The target is a TubC N-terminal docking domain-containing protein from Pseudomonadaceae, possibly just one domain of it. Its binding site spans a stretch of strand, a helix and adjoining loops.

Target sequence: MAAIDYLREQGLTAQRVGSRVRLKPKGLITEDVRQYVKKHRLVLLAELAANDGEARRMSWKVIRDGRALCTMIGEPTTYHEAQEIARWRWPDAEILEN

The binder is a nanobody, which starts as: DVQLVESGGGLVQPGGSLRLSCAASGFTTDDYALSWFRQAPGKEREFIGAIDLRYGFLYYADSEKGRFTISRDNSKNTLYLQMNSLRPEDTAVYYCAAITVGRRFTPGEVDYWGQGTLVTVSS

A model of the two together, with the target as the first chain:
Amino acid sequence: MAAIDYLREQGLTAQRVGSRVRLKPKGLITEDVRQYVKKHRLVLLAELAANDGEARRMSWKVIRDGRALCTMIGEPTTYHEAQEIARWRWPDAEILEN
Amino acid sequence: DVQLVESGGGLVQPGGSLRLSCAASGFTTDDYALSWFRQAPGKEREFIGAIDLRYGFLYYADSEKGRFTISRDNSKNTLYLQMNSLRPEDTAVYYCAAITVGRRFTPGEVDYWGQGTLVTVSS
């Protein structure tokens, strides 16, 4: 059972906005729903990302100061998501497709 | 206070495999990467790879040729290094390390070191 199914059962639709899950309509958002989204944020983001049509990769090269630093590997991400993750760790990081 | 204790080192023949463990405790935040470094005789400590505690992303040195794999126990207390196809040049002291977000994966920017575990690859 996908994590998004609980939200749909509550009559909610979910949208990814950056690193956050936005729910609609706001009138159906209960405290139980808020706690569920907080607890399951990463799996919800992954499920929503599978449907947005953007290319995703598991592997990215990280660059700092014009030099290759390392290879970053994880769950499939878009370029923008991967850059946010790398820049959370190193604000000046750039990434390249591998 | 963060504590890191490595284990699993020993003598292994070329072509063999070895799995190192690092028991990690004392973290109050998820703002660290847990990492492996090694230091061969006469050489500087070098980064092998890391896993970040917040997102679970793996980071490998670009020199890594895919023989070593980093993983973490779901209980979140143990970091592993699986080493395959070992060669004599892999002989080194292997260190577990914790590195705060924002820092480079270099020995001079490590926040906490383990004491190390010796791996010897020899006939």

Numbering runs sequentially along each chain, not by an antibody scheme. Initially, the binder's CDR2 loop and nearby framework lie along target C70 to G74, while CDR2 and CDR3 both reach the target's W88, R89 and W90 patch. Every structure and every effect on binding here is computed, not measured.

Each round mutates the baseline, the best design so far.

## Round 1: positions 58 and 101

The binder takes L to T at position 58 and V to L at position 101. L58 rests on target I73 and pairs with its backbone, while V101 touches target W88 and R89. Should we consider this a downgrade?

No, it is a predicted upgrade, and both mutations enter the baseline. T58 keeps the pairing and adds a hydrogen bond to the I73 backbone, and L101 retains V101's partners. The added bond or leucine's longer reach could be responsible.

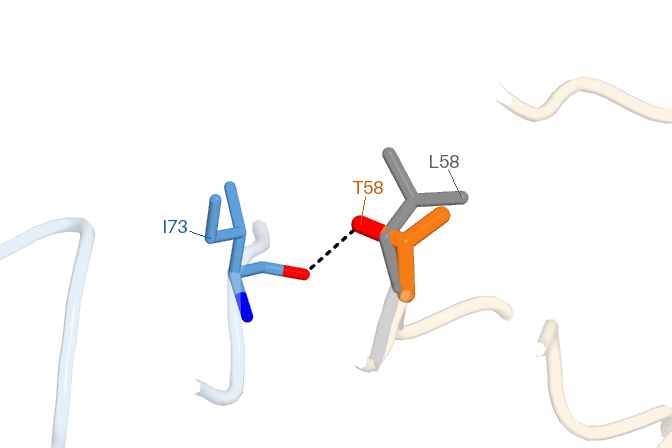
L to T at position 58 beside target I73, with the old side chain gray, the new one orange and target residues blue. These views use one predicted model apiece and draw its polar contacts as dashes; some don't hold up in repeat predictions, and the text doesn't count them.

## Round 2: positions 31, 54 and 102

Next come D to F at position 31, R to P at position 54 and G to P at position 102. D31 grazes target W88 and R89, R54 leans on W88, and G102's backbone hydrogen-bonds to target R64 and R89. Gain, loss or wash?

A large predicted loss. P54 still meets W88, but F31 finds no stable partner, P102 loses both hydrogen bonds, and binder L101 leaves W88 and R89. Proline is rigid and lacks a backbone NH, so it may disrupt CDR3, though all three mutations are suspects.

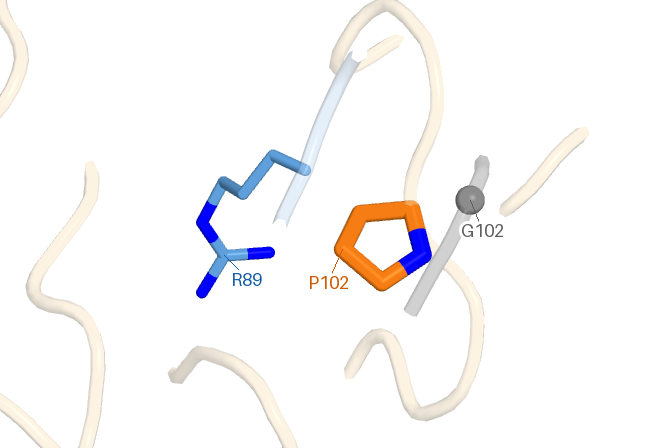
G to P at position 102 near target R89, with the old binder overlaid on the new pose.

## Round 3: positions 52, 57 and 58

This round combines D to I at position 52, F to Y at position 57 and T to S at position 58. D52 skims target W88 and R89, F57 covers target M72, I73, G74, T77 and I85, and T58 bonds to I73. Does binding go up, go down or stay flat?

Sharply down, by prediction. The variant cannot be placed reliably on the target, so there are no contacts to explain why.

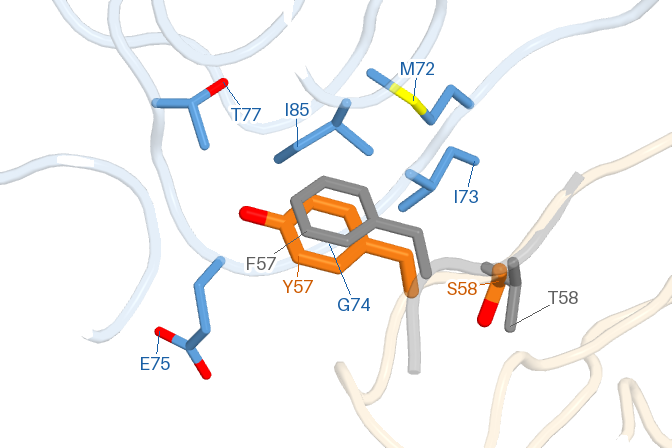
F to Y at position 57 and T to S at position 58, near target M72, I73 and I85.

## Round 4: position 57

The mutation is F to M at position 57, whose ring spreads over target M72, I73, G74, T77 and I85. In what direction, if any, does binding move?

Upward in the prediction, and M57 joins the baseline. It touches only M72 and G74, while binder D62 gains a salt bridge to target K61. A flexible side chain may let the neighboring segment settle better.

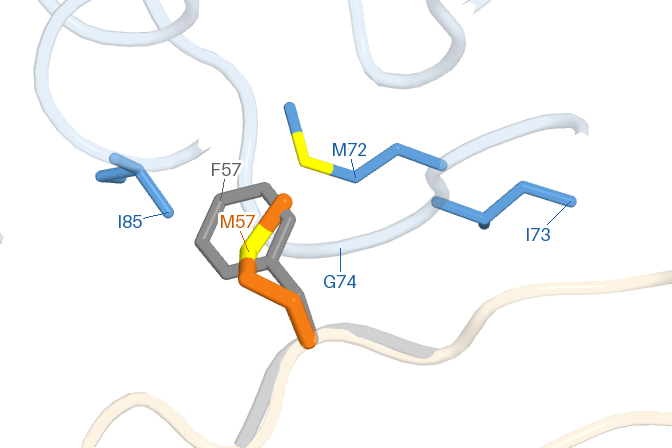
F to M at position 57 near target M72, I73, G74 and I85, with the old binder overlaid.

## Round 5: positions 33 and 58

Here we have A to D at position 33, which brushes target R89, and T to M at position 58, which bonds to the backbone of target I73. Is this a step down from the baseline?

Yes, a predicted downgrade. D33 forms a salt bridge with R89, but binder L101 and G102 lose their hold on that residue. M58 keeps the backbone pairing without threonine's extra bond. Either loss could outweigh the new charge pair.

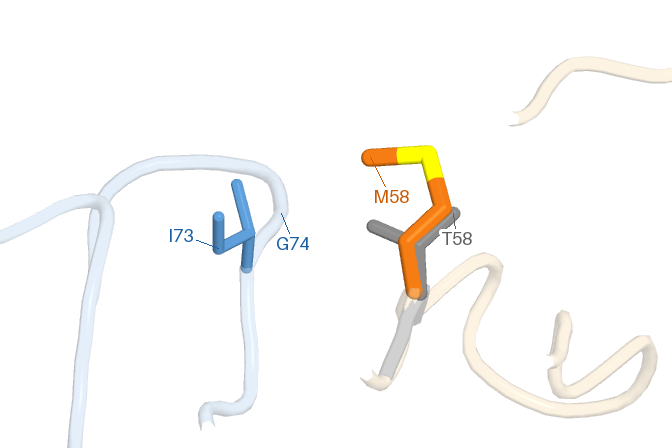
T to M at position 58 beside target I73 and G74.

## Round 6: position 102

Consider G to R at position 102, where the glycine backbone bonds to target R64 and R89. A quick check: gain, loss or wash?

A computed wash, so G102 stays. Arginine keeps the R89 bond and reaches target P91 but gives up the R64 bond, perhaps an even trade.

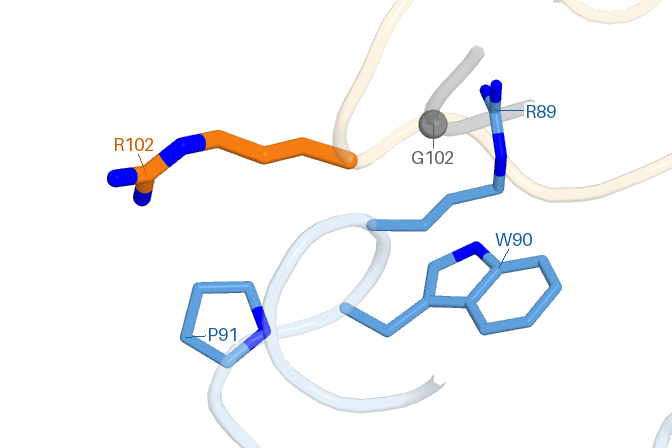
G to R at position 102 with target R89, W90 and P91.

## Round 7: positions 32 and 55

Two tyrosines change: Y to G at position 32 and Y to F at position 55. Y32 hardly meets target R89, while Y55 lies against target K24, I85 and W88. Up, down or flat?

Predicted binding goes far down. G32's backbone bonds to R89, and F55 keeps I85 and W88 but loses K24. Glycine may loosen CDR1, or Y55's hydroxyl may matter, and this pair cannot tell us which.

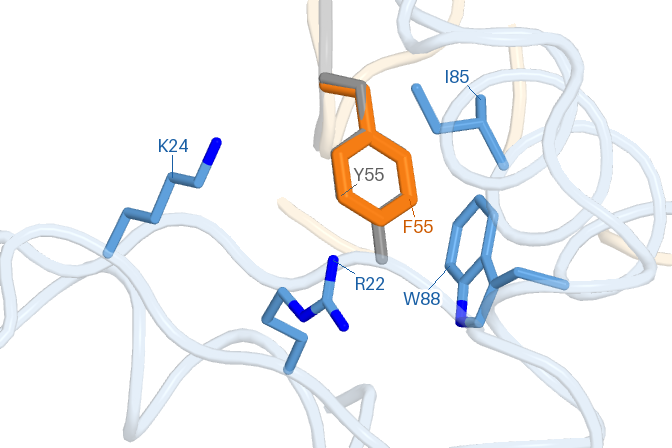
Y to F at position 55 among target R22, K24, I85 and W88.

## Round 8: positions 32, 101 and 102

Y to G at position 32 returns, with L to Y at position 101 and G to L at position 102. Y32 grazes target R89, L101 sits on target W88 and R89, and G102 bonds to target R64 and R89. Which way does binding move, if at all?

Downward, as modelled. L102 contacts R89 and target W90, with its backbone now bonding to W90, and Y101 has no lasting contact. Fresh contacts elsewhere apparently fail to repay the altered CDR3 grip or the missing Y32 ring.

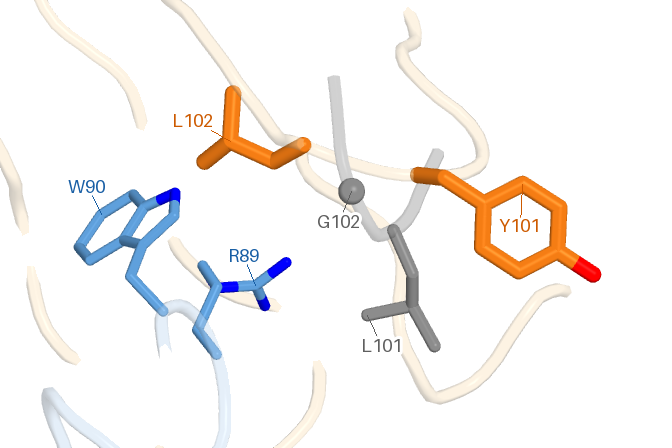
G to L at position 102 and L to Y at position 101 near target R89 and W90, with the old binder overlaid.

## Round 9: positions 100, 102 and 104

CDR3 takes T to S at position 100, G to R at position 102 and R to W at position 104. T100 skims target R89, G102 bonds to target R64 and R89, and R104 sits near the likewise positive R64. Should this count as a downgrade?

No, it is a predicted upgrade, and all three carry forward. W104 lies against target R64, R67 and L69, and R102 keeps both backbone bonds while adding target P91, although binder D62 loses its salt bridge. Since R102 alone is neutral, replacing repulsion with aromatic packing at 104 is a plausible cause, but it is not tested separately.

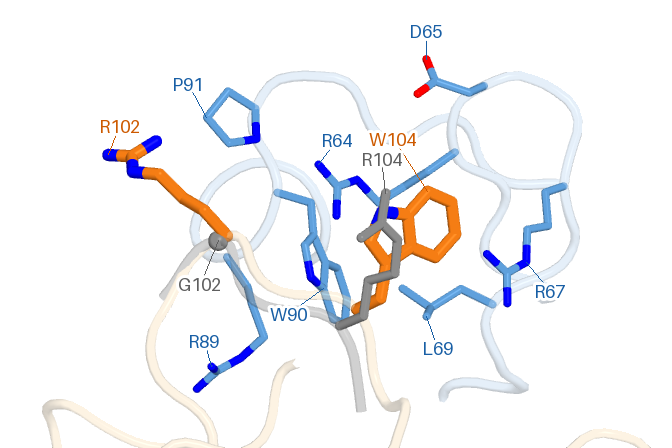
R to W at position 104 and G to R at position 102, near target R64, R67, L69, R89 and P91.

## Round 10: positions 55, 101 and 103

Now take Y to W at position 55, L to I at position 101 and R to Y at position 103. Y55 touches target I85 and W88, L101 touches target W88 and R89, and R103's backbone bonds to target W90. Is that a gain, a loss or a wash?

A heavy predicted loss. W55 and Y103 preserve those contacts, but I101 only grazes R89. Binder R102 also loses target R64, and W104 loses target R67. Isoleucine's branch near the backbone may shift CDR3, as might either new ring.

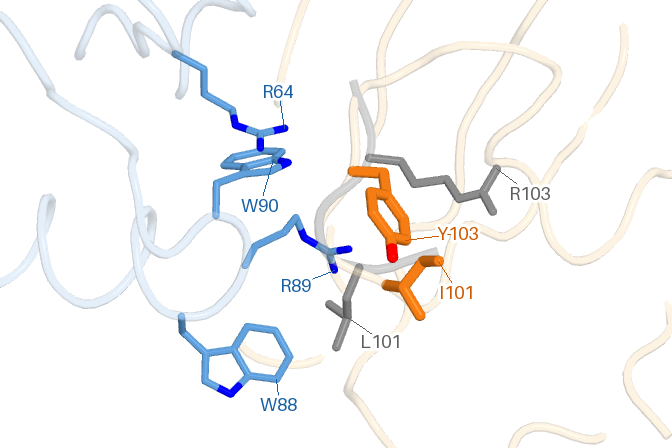
R to Y at position 103 and L to I at position 101, with target R64, W88, R89 and W90.

## Round 11: positions 33 and 104

The mutations are A to W at position 33, at the fringe of target R89, and W to F at position 104, which covers target R64, R67 and L69. Is binding up, down or flat?

Far down in the prediction. W33 presses on R89, binder R102 loses its backbone bond to that residue, and F104 no longer reaches R67. Crowding at 33 and a smaller ring at 104 may both contribute.

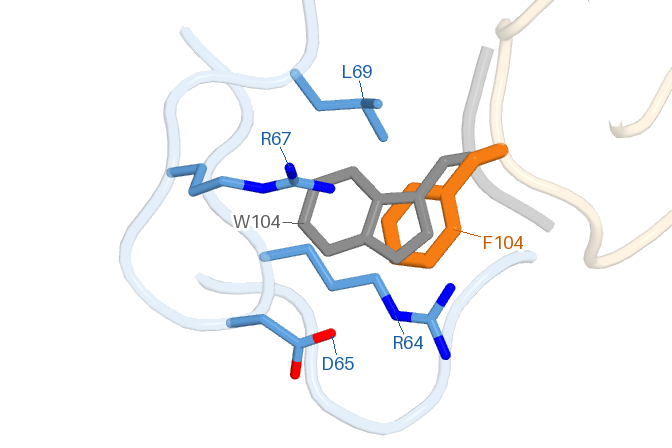
W to F at position 104 beside target R64, D65, R67 and L69.

## Round 12: position 55

Y to W at position 55 now comes alone, replacing a ring that rests on target I85 and W88. Where, if anywhere, does this move binding?

Downward, by computation. W55 holds only W88. Some contacts appear elsewhere, but binder T58 loses its extra bond to target I73, and R102 loses both backbone bonds. The larger ring seems to nudge both loops out of place.

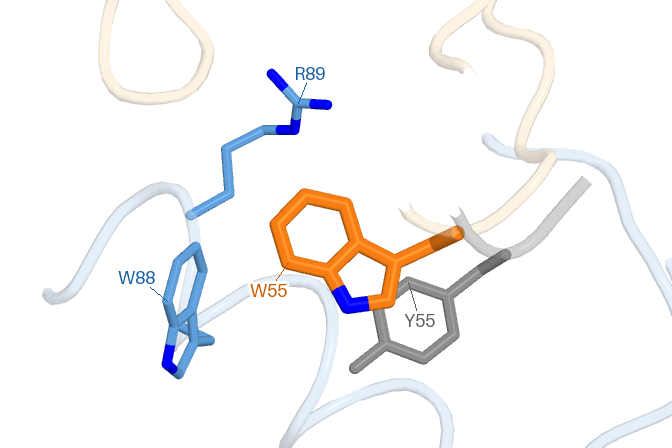
Y to W at position 55 near target W88 and R89, with the old binder overlaid.

## Round 13: positions 54 and 57

This variant has R to F at position 54, which leans on target W88, and M to V at position 57, which touches target M72 and G74. Would you call it a downgrade?

No, the prediction is essentially a lateral move, and the baseline stands. F54 still meets W88, and V57 keeps M72 while exchanging G74 for target I85. Both positions may tolerate other ways of packing, unless opposite effects cancel.

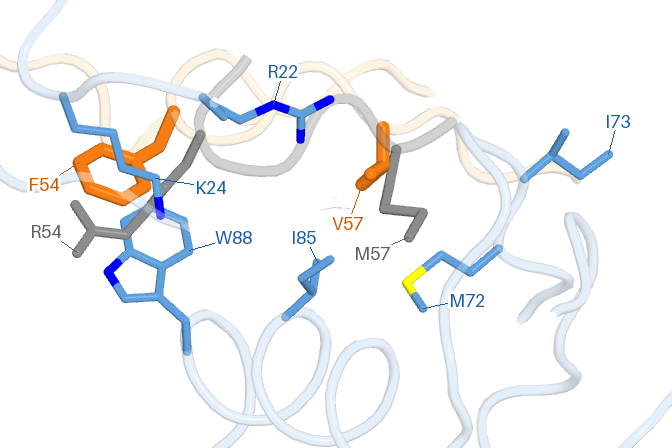
M to V at position 57 and R to F at position 54 near target M72, I85 and W88, with the old binder overlaid.

## Round 14: positions 58, 101 and 102

Three starting residues return through T to L at position 58, L to V at position 101 and R to G at position 102. On the target, T58 bonds to I73, L101 contacts W88 and R89, and R102 engages R64, R89 and P91. Gain, loss or wash?

A predicted loss. The backbone pairings survive, but the extra I73 bond and the P91 contact disappear, and binder Y55 leaves target I85. Since glycine and arginine tie in round 6, positions 58 and 101 are the likelier causes.

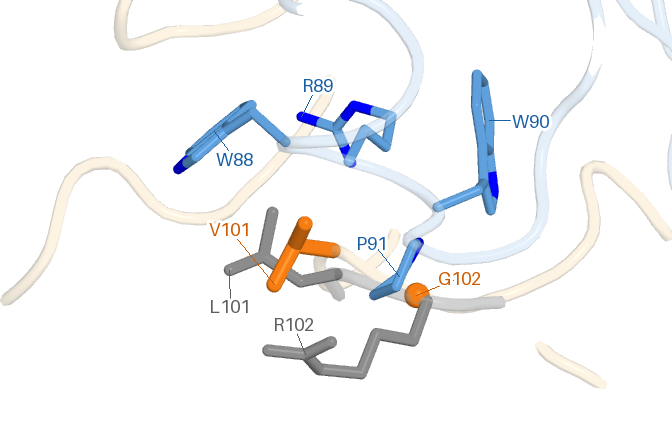
R to G at position 102 and L to V at position 101, beside target W88 through P91.

## Round 15: position 102

Next is R to Y at position 102. Arginine touches target P91 while its backbone bonds to target R64 and R89. What do you expect: up, down or flat?

Predicted binding is flat, and R102 remains. Tyrosine keeps all those contacts and also rests on R89, suggesting that the backbone matters more here than the side chain.

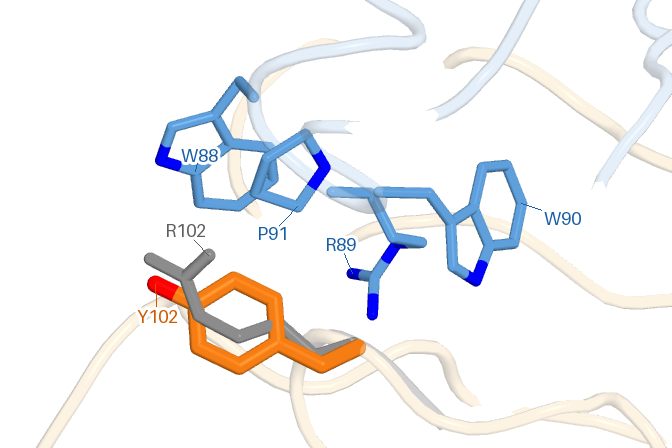
R to Y at position 102 near target W88 through P91, with the old binder overlaid.

## Round 16: position 33

A to D at position 33 appears by itself, replacing a methyl group on a residue that scarcely reaches target R89. In which direction, if any, does binding shift?

Downward in the prediction, although D33 packs against R89 and forms a salt bridge. The contacts do not explain this. Perhaps stripping water from the carboxylate costs more than the charge pair returns.

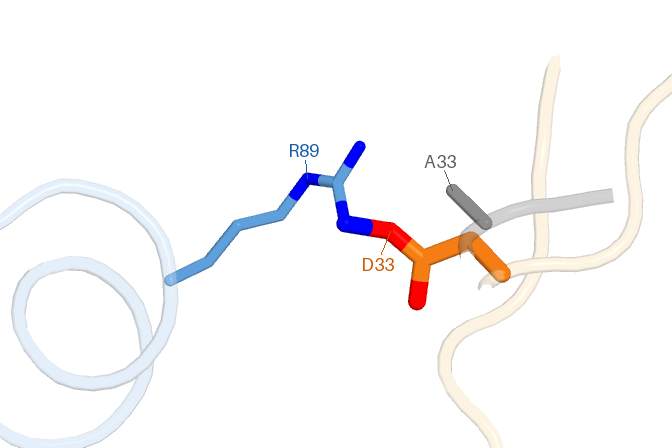
A to D at position 33 beside target R89.

## Round 17: position 100

The mutation is S to W at position 100, where serine has only glancing contact with target R89. Is the variant a downgrade from the baseline?

Yes, a computed downgrade. W100 is just as marginal at the interface, so contacts offer no explanation. Its bulk may disturb the loop itself.

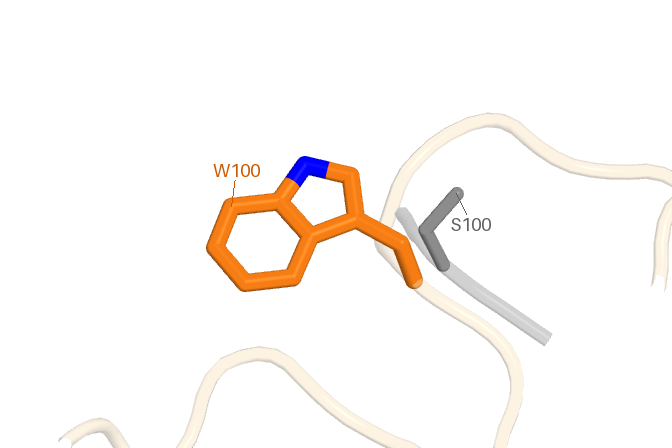
S to W at position 100, with no target residue near enough to show.

## Round 18: positions 52 and 56

CDR2 takes D to F at position 52 and G to A at position 56. D52 brushes target R89, and G56 has no consistent partner. Do we gain, lose or break even?

We lose a great deal of predicted binding. F52 reaches target R89 and W90, while A56 stays off the target. The ring may crowd this patch, or the loop may need glycine's flexibility, but the contacts do not settle it.

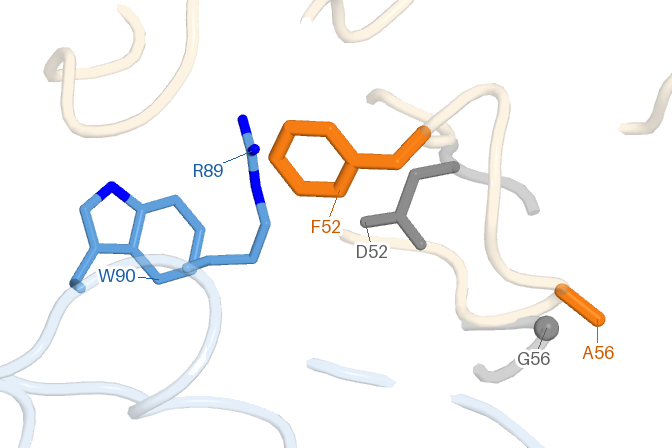
D to F at position 52 and G to A at position 56, with target R89 and W90.

## Round 19: position 59

Take Y to I at position 59, where the ring lies against target C70, M72 and W90. Which way, if any, does binding go?

Steeply downward, as predicted. I59 retains only C70. Binder D62 regains its salt bridge to target K61, but R102, W104 and F105 lose target R64, R67 and C70, respectively. The tyrosine probably links the target's strand to W90 in a way that also supports CDR3.

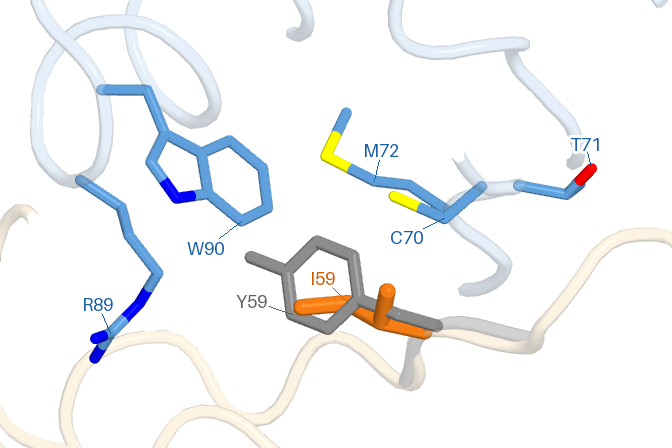
Y to I at position 59 among target C70, T71, M72, R89 and W90.

## What this target wants

The best design is the baseline from round 9, predicted to bind far better than the start and confidently placed on the target. It carries M57, T58, S100, L101, R102 and W104.

Final sequence: DVQLVESGGGLVQPGGSLRLSCAASGFTTDDYALSWFRQAPGKEREFIGAIDLRYGMTYYADSEKGRFTISRDNSKNTLYLQMNSLRPEDTAVYYCAAISLRRWFTPGEVDYWGQGTLVTVSS

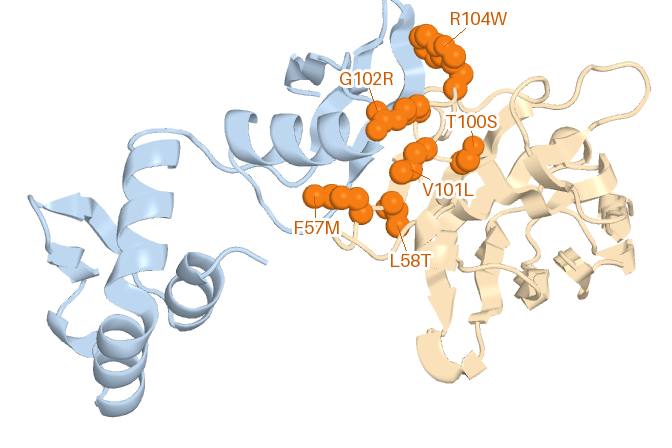
The final complex, with the target pale blue, the binder pale orange and side chains that differ from the start as orange spheres.

Along the target's strand, the predictions favor backbone pairing from binder T58 and Y60 to I73 and T71, with threonine offering an extra hydrogen bond. They favor flexible, nonpolar methionine over phenylalanine at binder position 57, and the aromatic Y59 across target C70, M72 and W90.

Around the target's helix, they favor binder Y55 and L101 against W88, and a residue at 102 whose backbone can bond to target R89, as glycine, arginine and tyrosine all can. The favored design also sets a broad, uncharged ring at 104 against target R64, R67 and L69, and binder F105 against target L69, C70 and W90.

The predictions argue against aspartate at binder position 33, tryptophan at 55 or 100, and isoleucine at 59. Loop prolines, glycine at 32 and bulky nonpolar residues at 33 or 52 are also suspect, though seen only alongside other mutations. An added salt bridge or contact does not by itself mean better predicted binding, especially when backbone hydrogen bonds are lost along the way.